A tryptophan sits on a target helix, and around it spreads a patch of phenylalanines, a methionine and a second tryptophan. This oily surface belongs to a nicotinamidase-related amidase from Pseudomonadota, and we approach it with a two-helix minibinder of 66 residues.

Here is the target, possibly one domain of the protein: MIELLKGFPSNVVAIACHGNVSRQDYDDVLIPAVEKALQSHDKVRMLYEVAPDFTGYDAGAAWEDFKTGMVHFTKWDRIAVITDIEWIAGAVKIFGVFLPSSVRVYPLAEAAQARLWITQAP

And here is the starting binder: QEELEEELEEIIEEILEIAEEVFEEIEEEGKINEEAIRRLFARVFPPMRRLRRVYRLLKEEEEEEQ

A model of the two together, with the target as the first chain:
Amino acid sequence: MIELLKGFPSNVVAIACHGNVSRQDYDDVLIPAVEKALQSHDKVRMLYEVAPDFTGYDAGAAWEDFKTGMVHFTKWDRIAVITDIEWIAGAVKIFGVFLPSSVRVYPLAEAAQARLWITQAP
Amino acid sequence: QEELEEELEEIIEEILEIAEEVFEEIEEEGKINEEAIRRLFARVFPPMRRLRRVYRLLKEEEEEEQ
Repeated sequence: MIELLKGFPSNVVAIACHGNVSRQDYDDVLIPAVEKALQSHDKVRMLYEVAPDFTGYDAGAAWEDFKTGMVHFTKWDRIAVITDIEWIAGAVKIFGVFLPSSVRVYPLAEAAQARLWITQAP
Repeated sequence: QEELEEELEEIIEEILEIAEEVFEEIEEEGKINEEAIRRLFARVFPPMRRLRRVYRLLKEEEEEEQ
């Protein structure tokens, strides 16, 4: 499941992943939120929290995530991923090198630092 | 600059085609895990390097024109 987080500026898409995350969660929540932010902004930011109750992705969700990152390749300004899961953190660090945006990974204990960074002016 | 932008888009399409195939393979095998991510990276790494290079050149041209 994907929860849309509130209290962020309109150029920030903020979400938390809970339990199993499916392709439908991307189609219903994440993708519409990204498209909405891009209607009003040339560049957008992502805050992506992997909550403690997260259990995994199906392959369709992972595909939709990768596709969304690539189809908007030039539109990402900042991406903060908040996770204690090492393979997710590793994937973000490896693939993040190739994105044109600033990409950071934060442990769950540092979620406040991630929120500060993702909302800072350039 | 227009030629670099077209090349950028073509490389993105290539990456997406490769990635779609990899995710279909992973779906048949069950789970997204570290091994699946390594496989994806190995398959997309060559065009990802080209993408980064093209993007860097595009940014350099934009800075020179400003």

Every structure and outcome here is a computer prediction, judged at the interface rather than measured. Each design makes substitutions in the template, the best binder so far, and is compared with it. The substituted residues are always the binder's, and the partners they touch are the target's.

## Design 1: Phe41 and Met48

We begin on helix 2 with Phe41→Gln and Met48→Ile. Phe41 rests against the target's Ile94, Phe95 and Phe98, and Met48 against Met70 and Phe98. The modelled interaction gets much weaker, so the template stays. Gln41 loses Phe98, while Ile48 trades Met70 for Phe95. A polar amide probably suits this greasy patch poorly, though either substitution could be responsible.

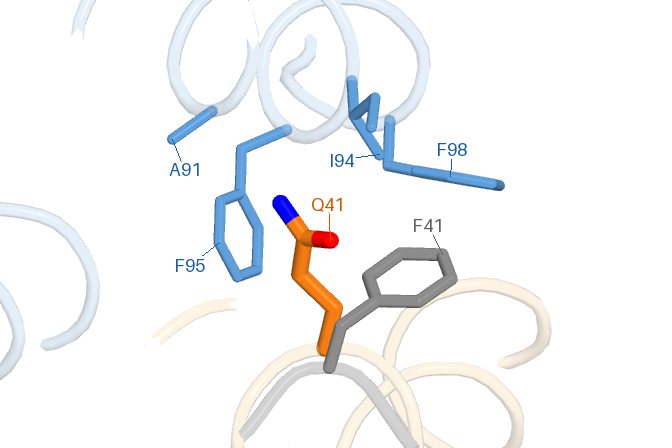
Phe41→Gln beside Ala91, Ile94, Phe95 and Phe98, with the old side chain gray, the new one orange and target residues blue. In every panel, a dashed line is a polar contact in that particular model; only those that persist from model to model count as bonds in the text.

## Design 2: Ile12 and Tyr55

Next come Ile12→Tyr and Tyr55→Phe. Ile12 touches the target's Met70 and Phe73; Tyr55 touches Phe73, Thr74 and Pro100. The predicted effect is strongly negative, and neither is kept. The binder cannot be placed reliably, so crowding at position 12 is only a guess.

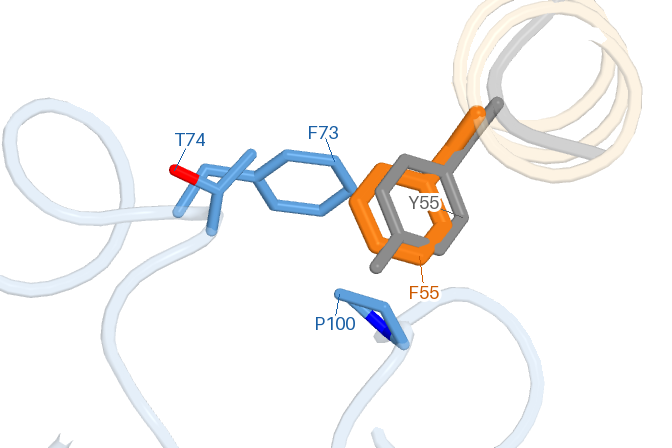
Tyr55→Phe near the target's Phe73, Thr74 and Pro100.

## Design 3: Phe41 and Arg52

Now take Phe41→Tyr, at the target's Ile94, Phe95 and Phe98, with Arg52→Leu, where the arginine lies against Phe98. The pair is predicted to be neutral, leaving the template unchanged. Tyr41 keeps all three partners, presumably because the ring survives. Leu52 only grazes Val97 and Phe98.

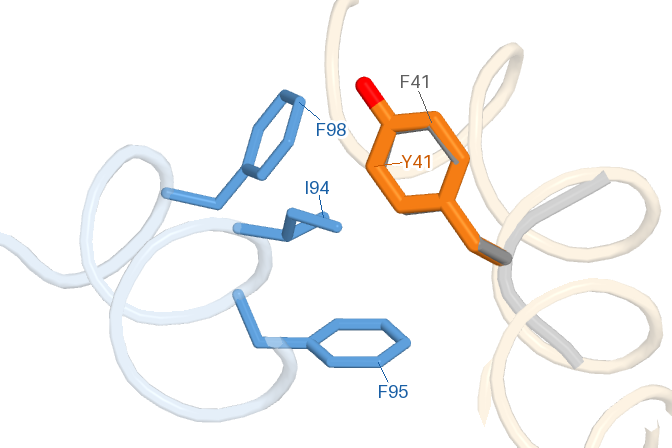
Phe41→Tyr among the target's Ile94, Phe95 and Phe98.

## Design 4: Glu20 and Ile32

Glu20→Lys changes a helix 1 residue lying against the target's Trp63. Ile32→Val shortens a loop residue touching Ala59, Ala62 and Trp87. Together they are expected to enhance affinity, and both enter the template. Lys20 still meets Trp63, and Val32 exchanges Trp87 for Tyr57. A positive charge may suit the tryptophan ring better, or the smaller valine may settle more closely; we cannot separate the two.

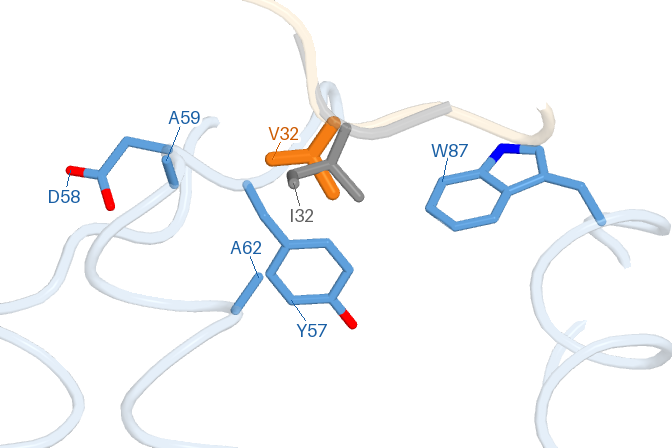
Ile32→Val with the target's Tyr57, Asp58, Ala59, Ala62 and Trp87.

## Design 5: Glu34 and Ile37

At the start of helix 2 we have Glu34→Ala and Ile37→Met. Both old residues touch the target's Trp87, and Ile37 also reaches Ala91. This design is superior by the score and becomes the template. Ala34 only brushes Trp87, while Met37 keeps both partners. Elsewhere, the binder's Val32 gains Trp87 and its Val44 loses Phe95. Less bulk at 34 and a flexible chain at 37 may let the binder fit better around the tryptophan.

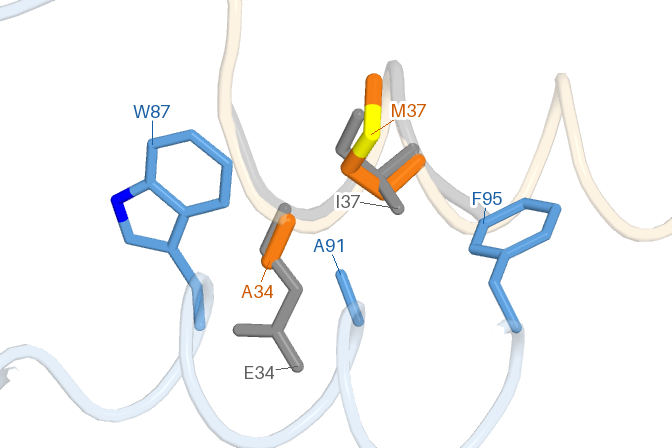
Ile37→Met and Glu34→Ala near the target's Trp87, Ala91 and Phe95.

## Design 6: Ile12 and Met48

Consider Ile12→Tyr with Met48→Tyr. Ile12 meets the target's Met70 and Phe73, and in this template Met48 meets Phe95 and Phe98. The pair is expected to reduce affinity sharply and is dropped. Tyr12 swaps Phe73 for Val71, while Tyr48 adds Phe66 and Met70. More contact need not mean better fit: two large rings may push the helices out of position.

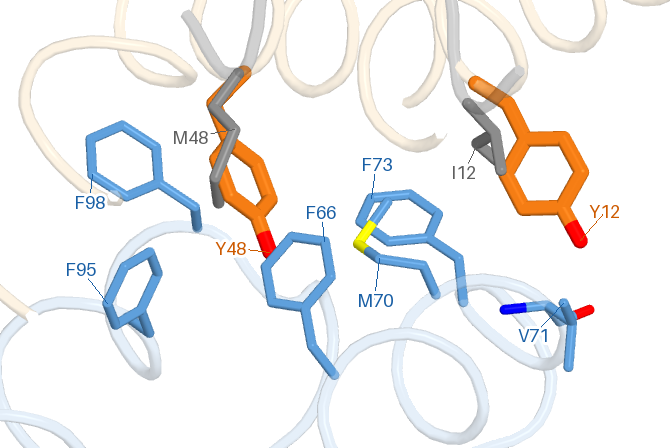
Met48→Tyr and Ile12→Tyr with the target's Phe66, Met70, Val71, Phe73, Phe95 and Phe98.

## Design 7: Glu28 and Arg53

Glu28→Arg and Arg53→Ser alter residues with no lasting target contact. The modelled interaction is essentially unchanged, and the template stands. The new side chains also stay clear of the target, which probably explains why their charges matter so little.

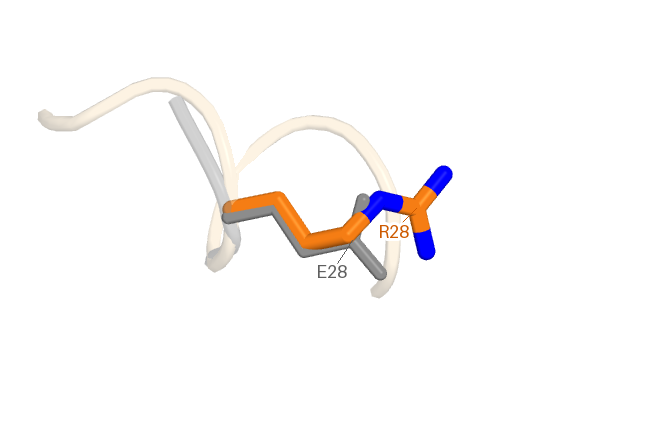
Glu28→Arg, with no target residue close enough to draw.

## Design 8: Phe23 and Val32

Here we make Phe23→Tyr and Val32→Arg. Phe23 lies against the target's Ala62, Trp63 and Phe66, and Val32 against Tyr57, Ala59, Ala62 and Trp87. The combination is predicted to be highly deleterious and is set aside. No dependable arrangement of the complex emerges. Plausibly, this nonpolar corner cannot house a long charged chain, an added hydroxyl, or both.

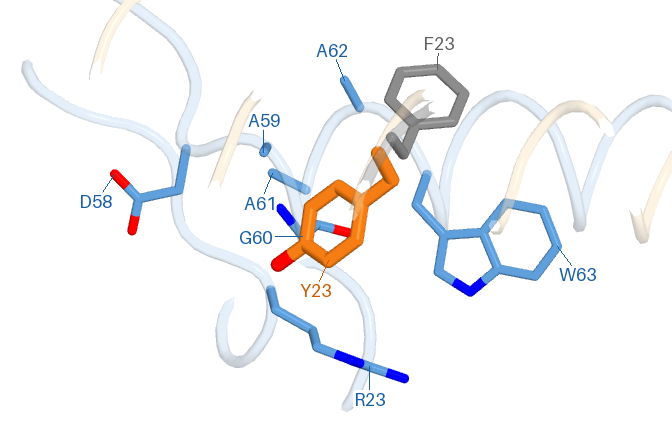
Phe23→Tyr, with the variant laid onto the earlier design's pose, near the target's Arg23 and Asp58 through Trp63.

## Design 9: Glu6 and Asn33

In Glu6→Arg and Asn33→Asp, the glutamate has no regular partner and the asparagine just skims the target's Trp87. The predicted effect is negligible, so we keep the template. Arg6 remains out of contact and Asp33 skims the same ring, suggesting that both positions are peripheral.

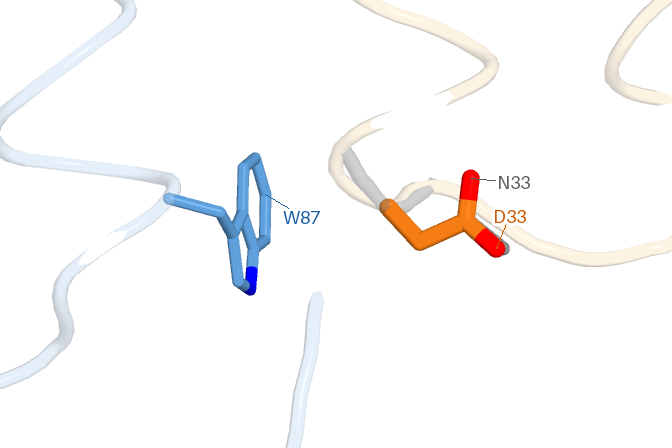
Asn33→Asp beside the target's Trp87.

## Design 10: Phe45 and Leu51

Phe45→Tyr changes a neighbor of the target's Phe98, and Leu51→Arg a neighbor of Phe73. The result is far inferior by the score and goes no further. Tyr45 keeps Phe98. Arg51 touches Met70 and Phe73 and hydrogen-bonds to the backbone of Phe98, while the binder's Ile12 loses Met70. That bond may not repay the cost of putting polar groups among oily side chains.

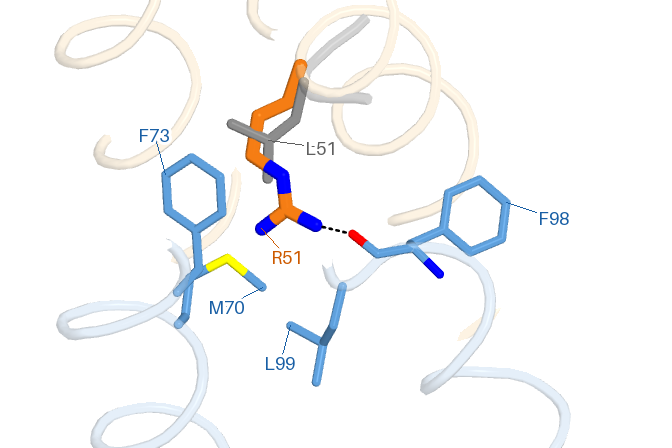
Leu51→Arg with the target's Met70, Phe73, Phe98 and Leu99.

## Design 11: Phe41 and Ala42

Phe41→Tyr now comes with Ala42→Arg. Phe41 touches the target's Ile94, Phe95 and Phe98, whereas Ala42 has no consistent partner. Predicted affinity hardly moves, and neither is adopted. The tyrosine ring preserves those contacts, and Arg42 apparently stays out of the way.

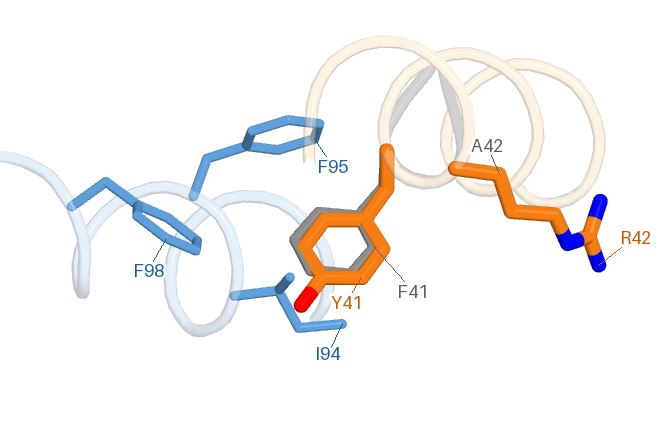
Phe41→Tyr and Ala42→Arg near the target's Ile94, Phe95 and Phe98.

## Design 12: Phe23 and Leu51

Next we pair Phe23→Glu, at the target's Ala62, Trp63 and Phe66, with Leu51→Met, at Phe73. The modelled interaction gets far weaker, and the template holds. Glu23 forms a salt bridge with the target's Arg23 and touches Ala59 and Trp63, but gives up Ala62 and Phe66. Met51 adds Met70, and the binder's Ile26 gains Ala59. The salt bridge is probably a poor trade for aromatic packing, although Met51 may share the blame.

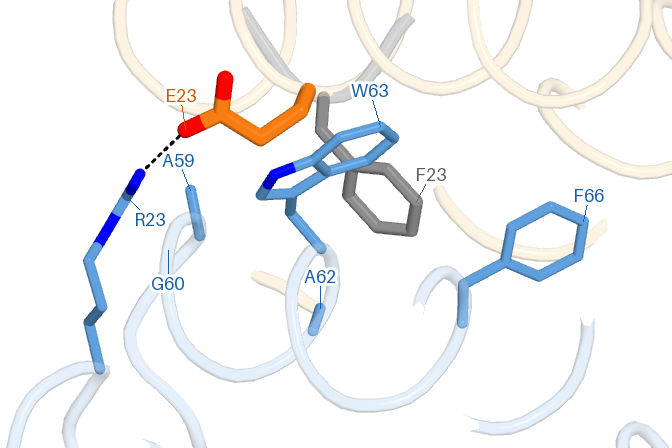
Phe23→Glu with the target's Arg23, Ala59, Gly60, Ala62, Trp63 and Phe66.

## Design 13: Leu16 and Phe41

The substitutions are Leu16→Glu and Phe41→Leu. Leu16 nestles among the target's Trp63, Phe66, Lys67 and Met70; Phe41 meets Ile94, Phe95 and Phe98. The predicted effect is negative, so both are discarded. Glu16 makes only glancing contact with Trp63, Lys67, Met70 and Val71, and Leu41 misses Phe98. Lost hydrophobic packing at either site could explain it.

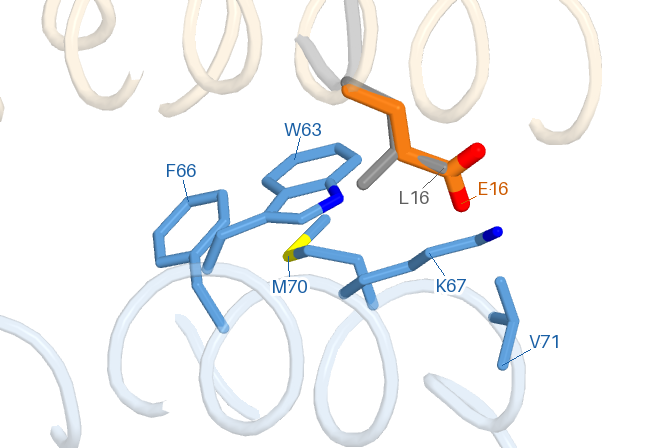
Leu16→Glu among the target's Trp63, Phe66, Lys67, Met70 and Val71.

## Design 14: Ile15 and Phe41

Ile15→Phe enlarges a residue touching the target's Phe66 and Met70, while Phe41→Leu shrinks the one at Ile94, Phe95 and Phe98. We expect this to reduce affinity greatly, and leave the template alone. Phe15 trades Phe66 for Phe95, which the binder's Val44 also picks up, and Leu41 again loses Phe98. Extra bulk on helix 1 seemingly cannot replace that contact, and may itself disturb the fit.

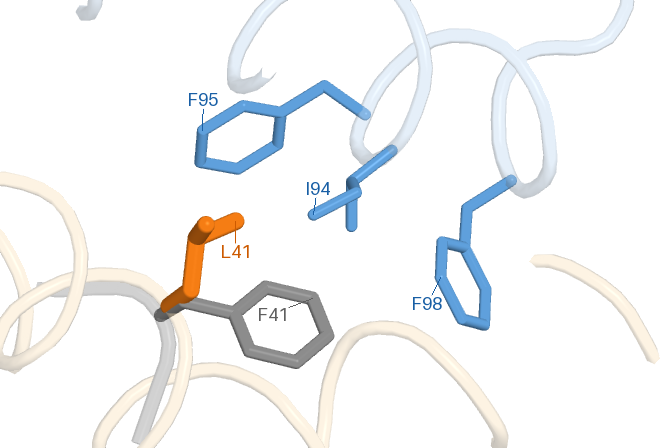
Phe41→Leu near the target's Ile94, Phe95 and Phe98.

## Design 15: Ala34 and Met37

Now try Ala34→Ile and Met37→Ile. Ala34 lightly touches the target's Trp87, and Met37 rests on Trp87 and Ala91. This design is inferior by the score and is not retained. Ile34 makes fuller contact with Trp87 and Ile37 keeps both partners, so lost contacts are no explanation. Two stiff, branched side chains may fit the ring less comfortably.

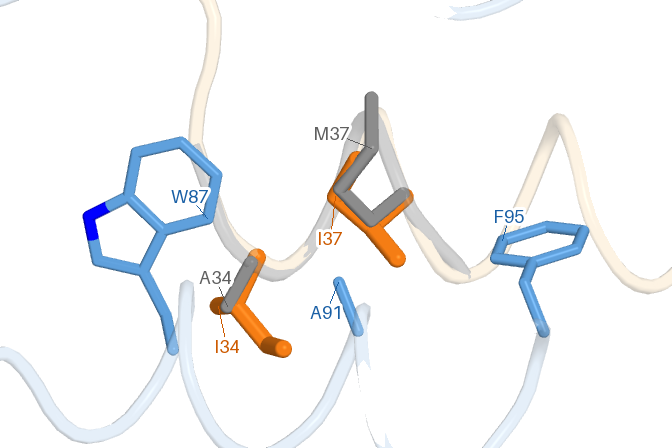
Met37→Ile and Ala34→Ile with the target's Trp87, Ala91 and Phe95.

## Design 16: Ala34 and Leu51

Ala34→Arg sits at the edge of the target's Trp87, and Leu51→Gln replaces a partner of Phe73. The pair is predicted to be deleterious, and we pass over it. Arg34 leans on Trp87, and Gln51 still meets Phe73. Bulk at 34 or polarity at 51 could be the cost.

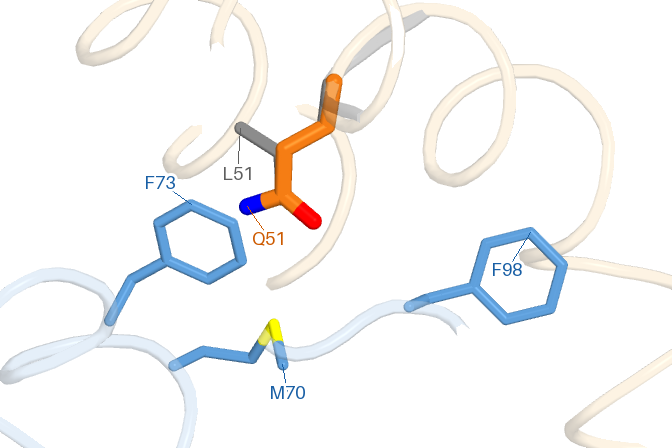
Leu51→Gln near the target's Met70, Phe73 and Phe98.

## Design 17: Ile18 and Phe41

Ile18→Leu, at a position with no stable target contact, accompanies Phe41→Tyr, facing the target's Ile94, Phe95 and Phe98. The predicted effect is neutral, and the template remains. Leu18 finds no partner and Tyr41 keeps all three, again suggesting that either ring will do.

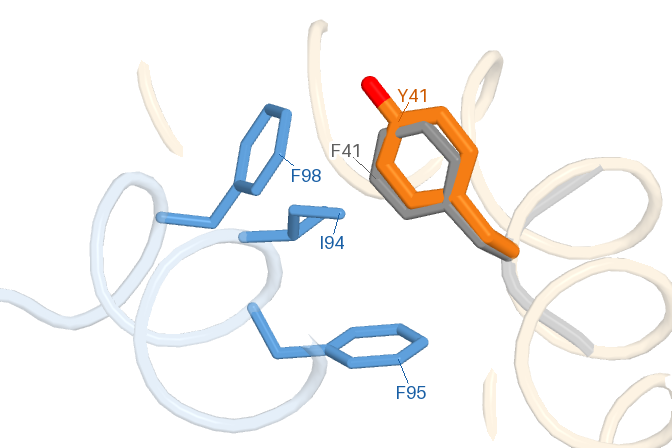
Phe41→Tyr against the target's Ile94, Phe95 and Phe98.

## Design 18: Ala19 and Leu51

We turn to Ala19→Phe and Leu51→Val. Ala19 lies against the target's Trp63 and Phe66, and Leu51 against Phe73. The modelled interaction becomes much weaker, and neither is taken forward. The binder's placement is too uncertain to read contacts from. Where a methyl group already reaches two rings, a phenyl probably lacks room, though the shorter Val51 may matter too.

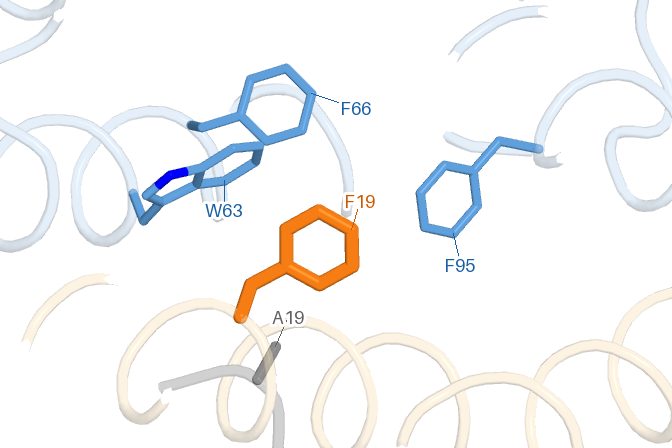
Ala19→Phe with the target's Trp63, Phe66 and Phe95.

## Design 19: Ile15 and Ala34

Ile15→Val trims a partner of the target's Phe66 and Met70, and Ala34→Gly removes the methyl beside Trp87. The pair is predicted to be neutral, so the template is unchanged. Val15 keeps both partners and Gly34 still brushes Trp87, so both positions appear to tolerate slightly smaller residues.

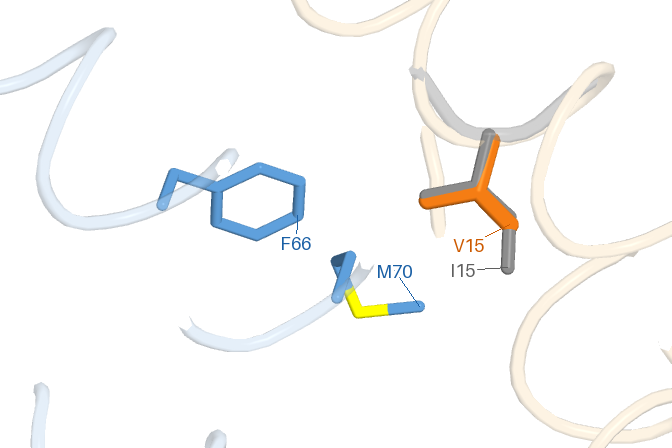
Ile15→Val beside the target's Phe66 and Met70.

## What the target wants

The best binder is design 5, carrying Glu20→Lys, Ile32→Val, Glu34→Ala and Ile37→Met. It is far superior to the start by the score, and its interface is predicted with confidence.

Its sequence is: QEELEEELEEIIEEILEIAKEVFEEIEEEGKVNAEAMRRLFARVFPPMRRLRRVYRLLKEEEEEEQ

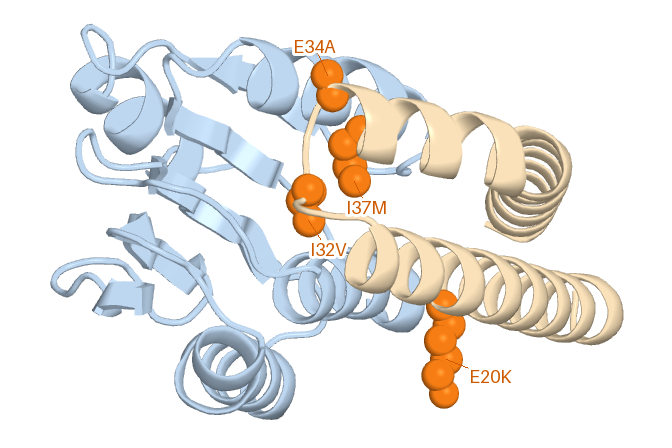
The whole final complex, with the target pale blue, the binder pale orange and side chains that differ from the start as orange spheres.

Because substitutions come in pairs, lessons about single positions are inferences. On binder helix 1, the predictions favor aliphatic residues at 12, 15 and 16, a small alanine at 19 and phenylalanine at 23, covering the target's Trp63, Phe66, Met70 and Phe73. They favor the binder's Lys20 beside Trp63 together with Val32 in the loop, and a small residue at 34 together with Met37 beside the target's Trp87.

Further along helix 2, they favor phenylalanine or tyrosine at 41, reaching the target's Ile94, Phe95 and Phe98. The binder's Leu40, Phe45, Met48, Leu51 and Tyr55 complete the hydrophobic face, while positions away from it tolerate changes of charge.

The predictions argue against large rings at binder positions 12, 15, 19 and 48, bulk at 34, and charged or polar replacements at 16, 23, 32 and 51, even when these bring a salt bridge or hydrogen bond. Above all, they favor a close, uncrowded fit against the target's aromatic rings.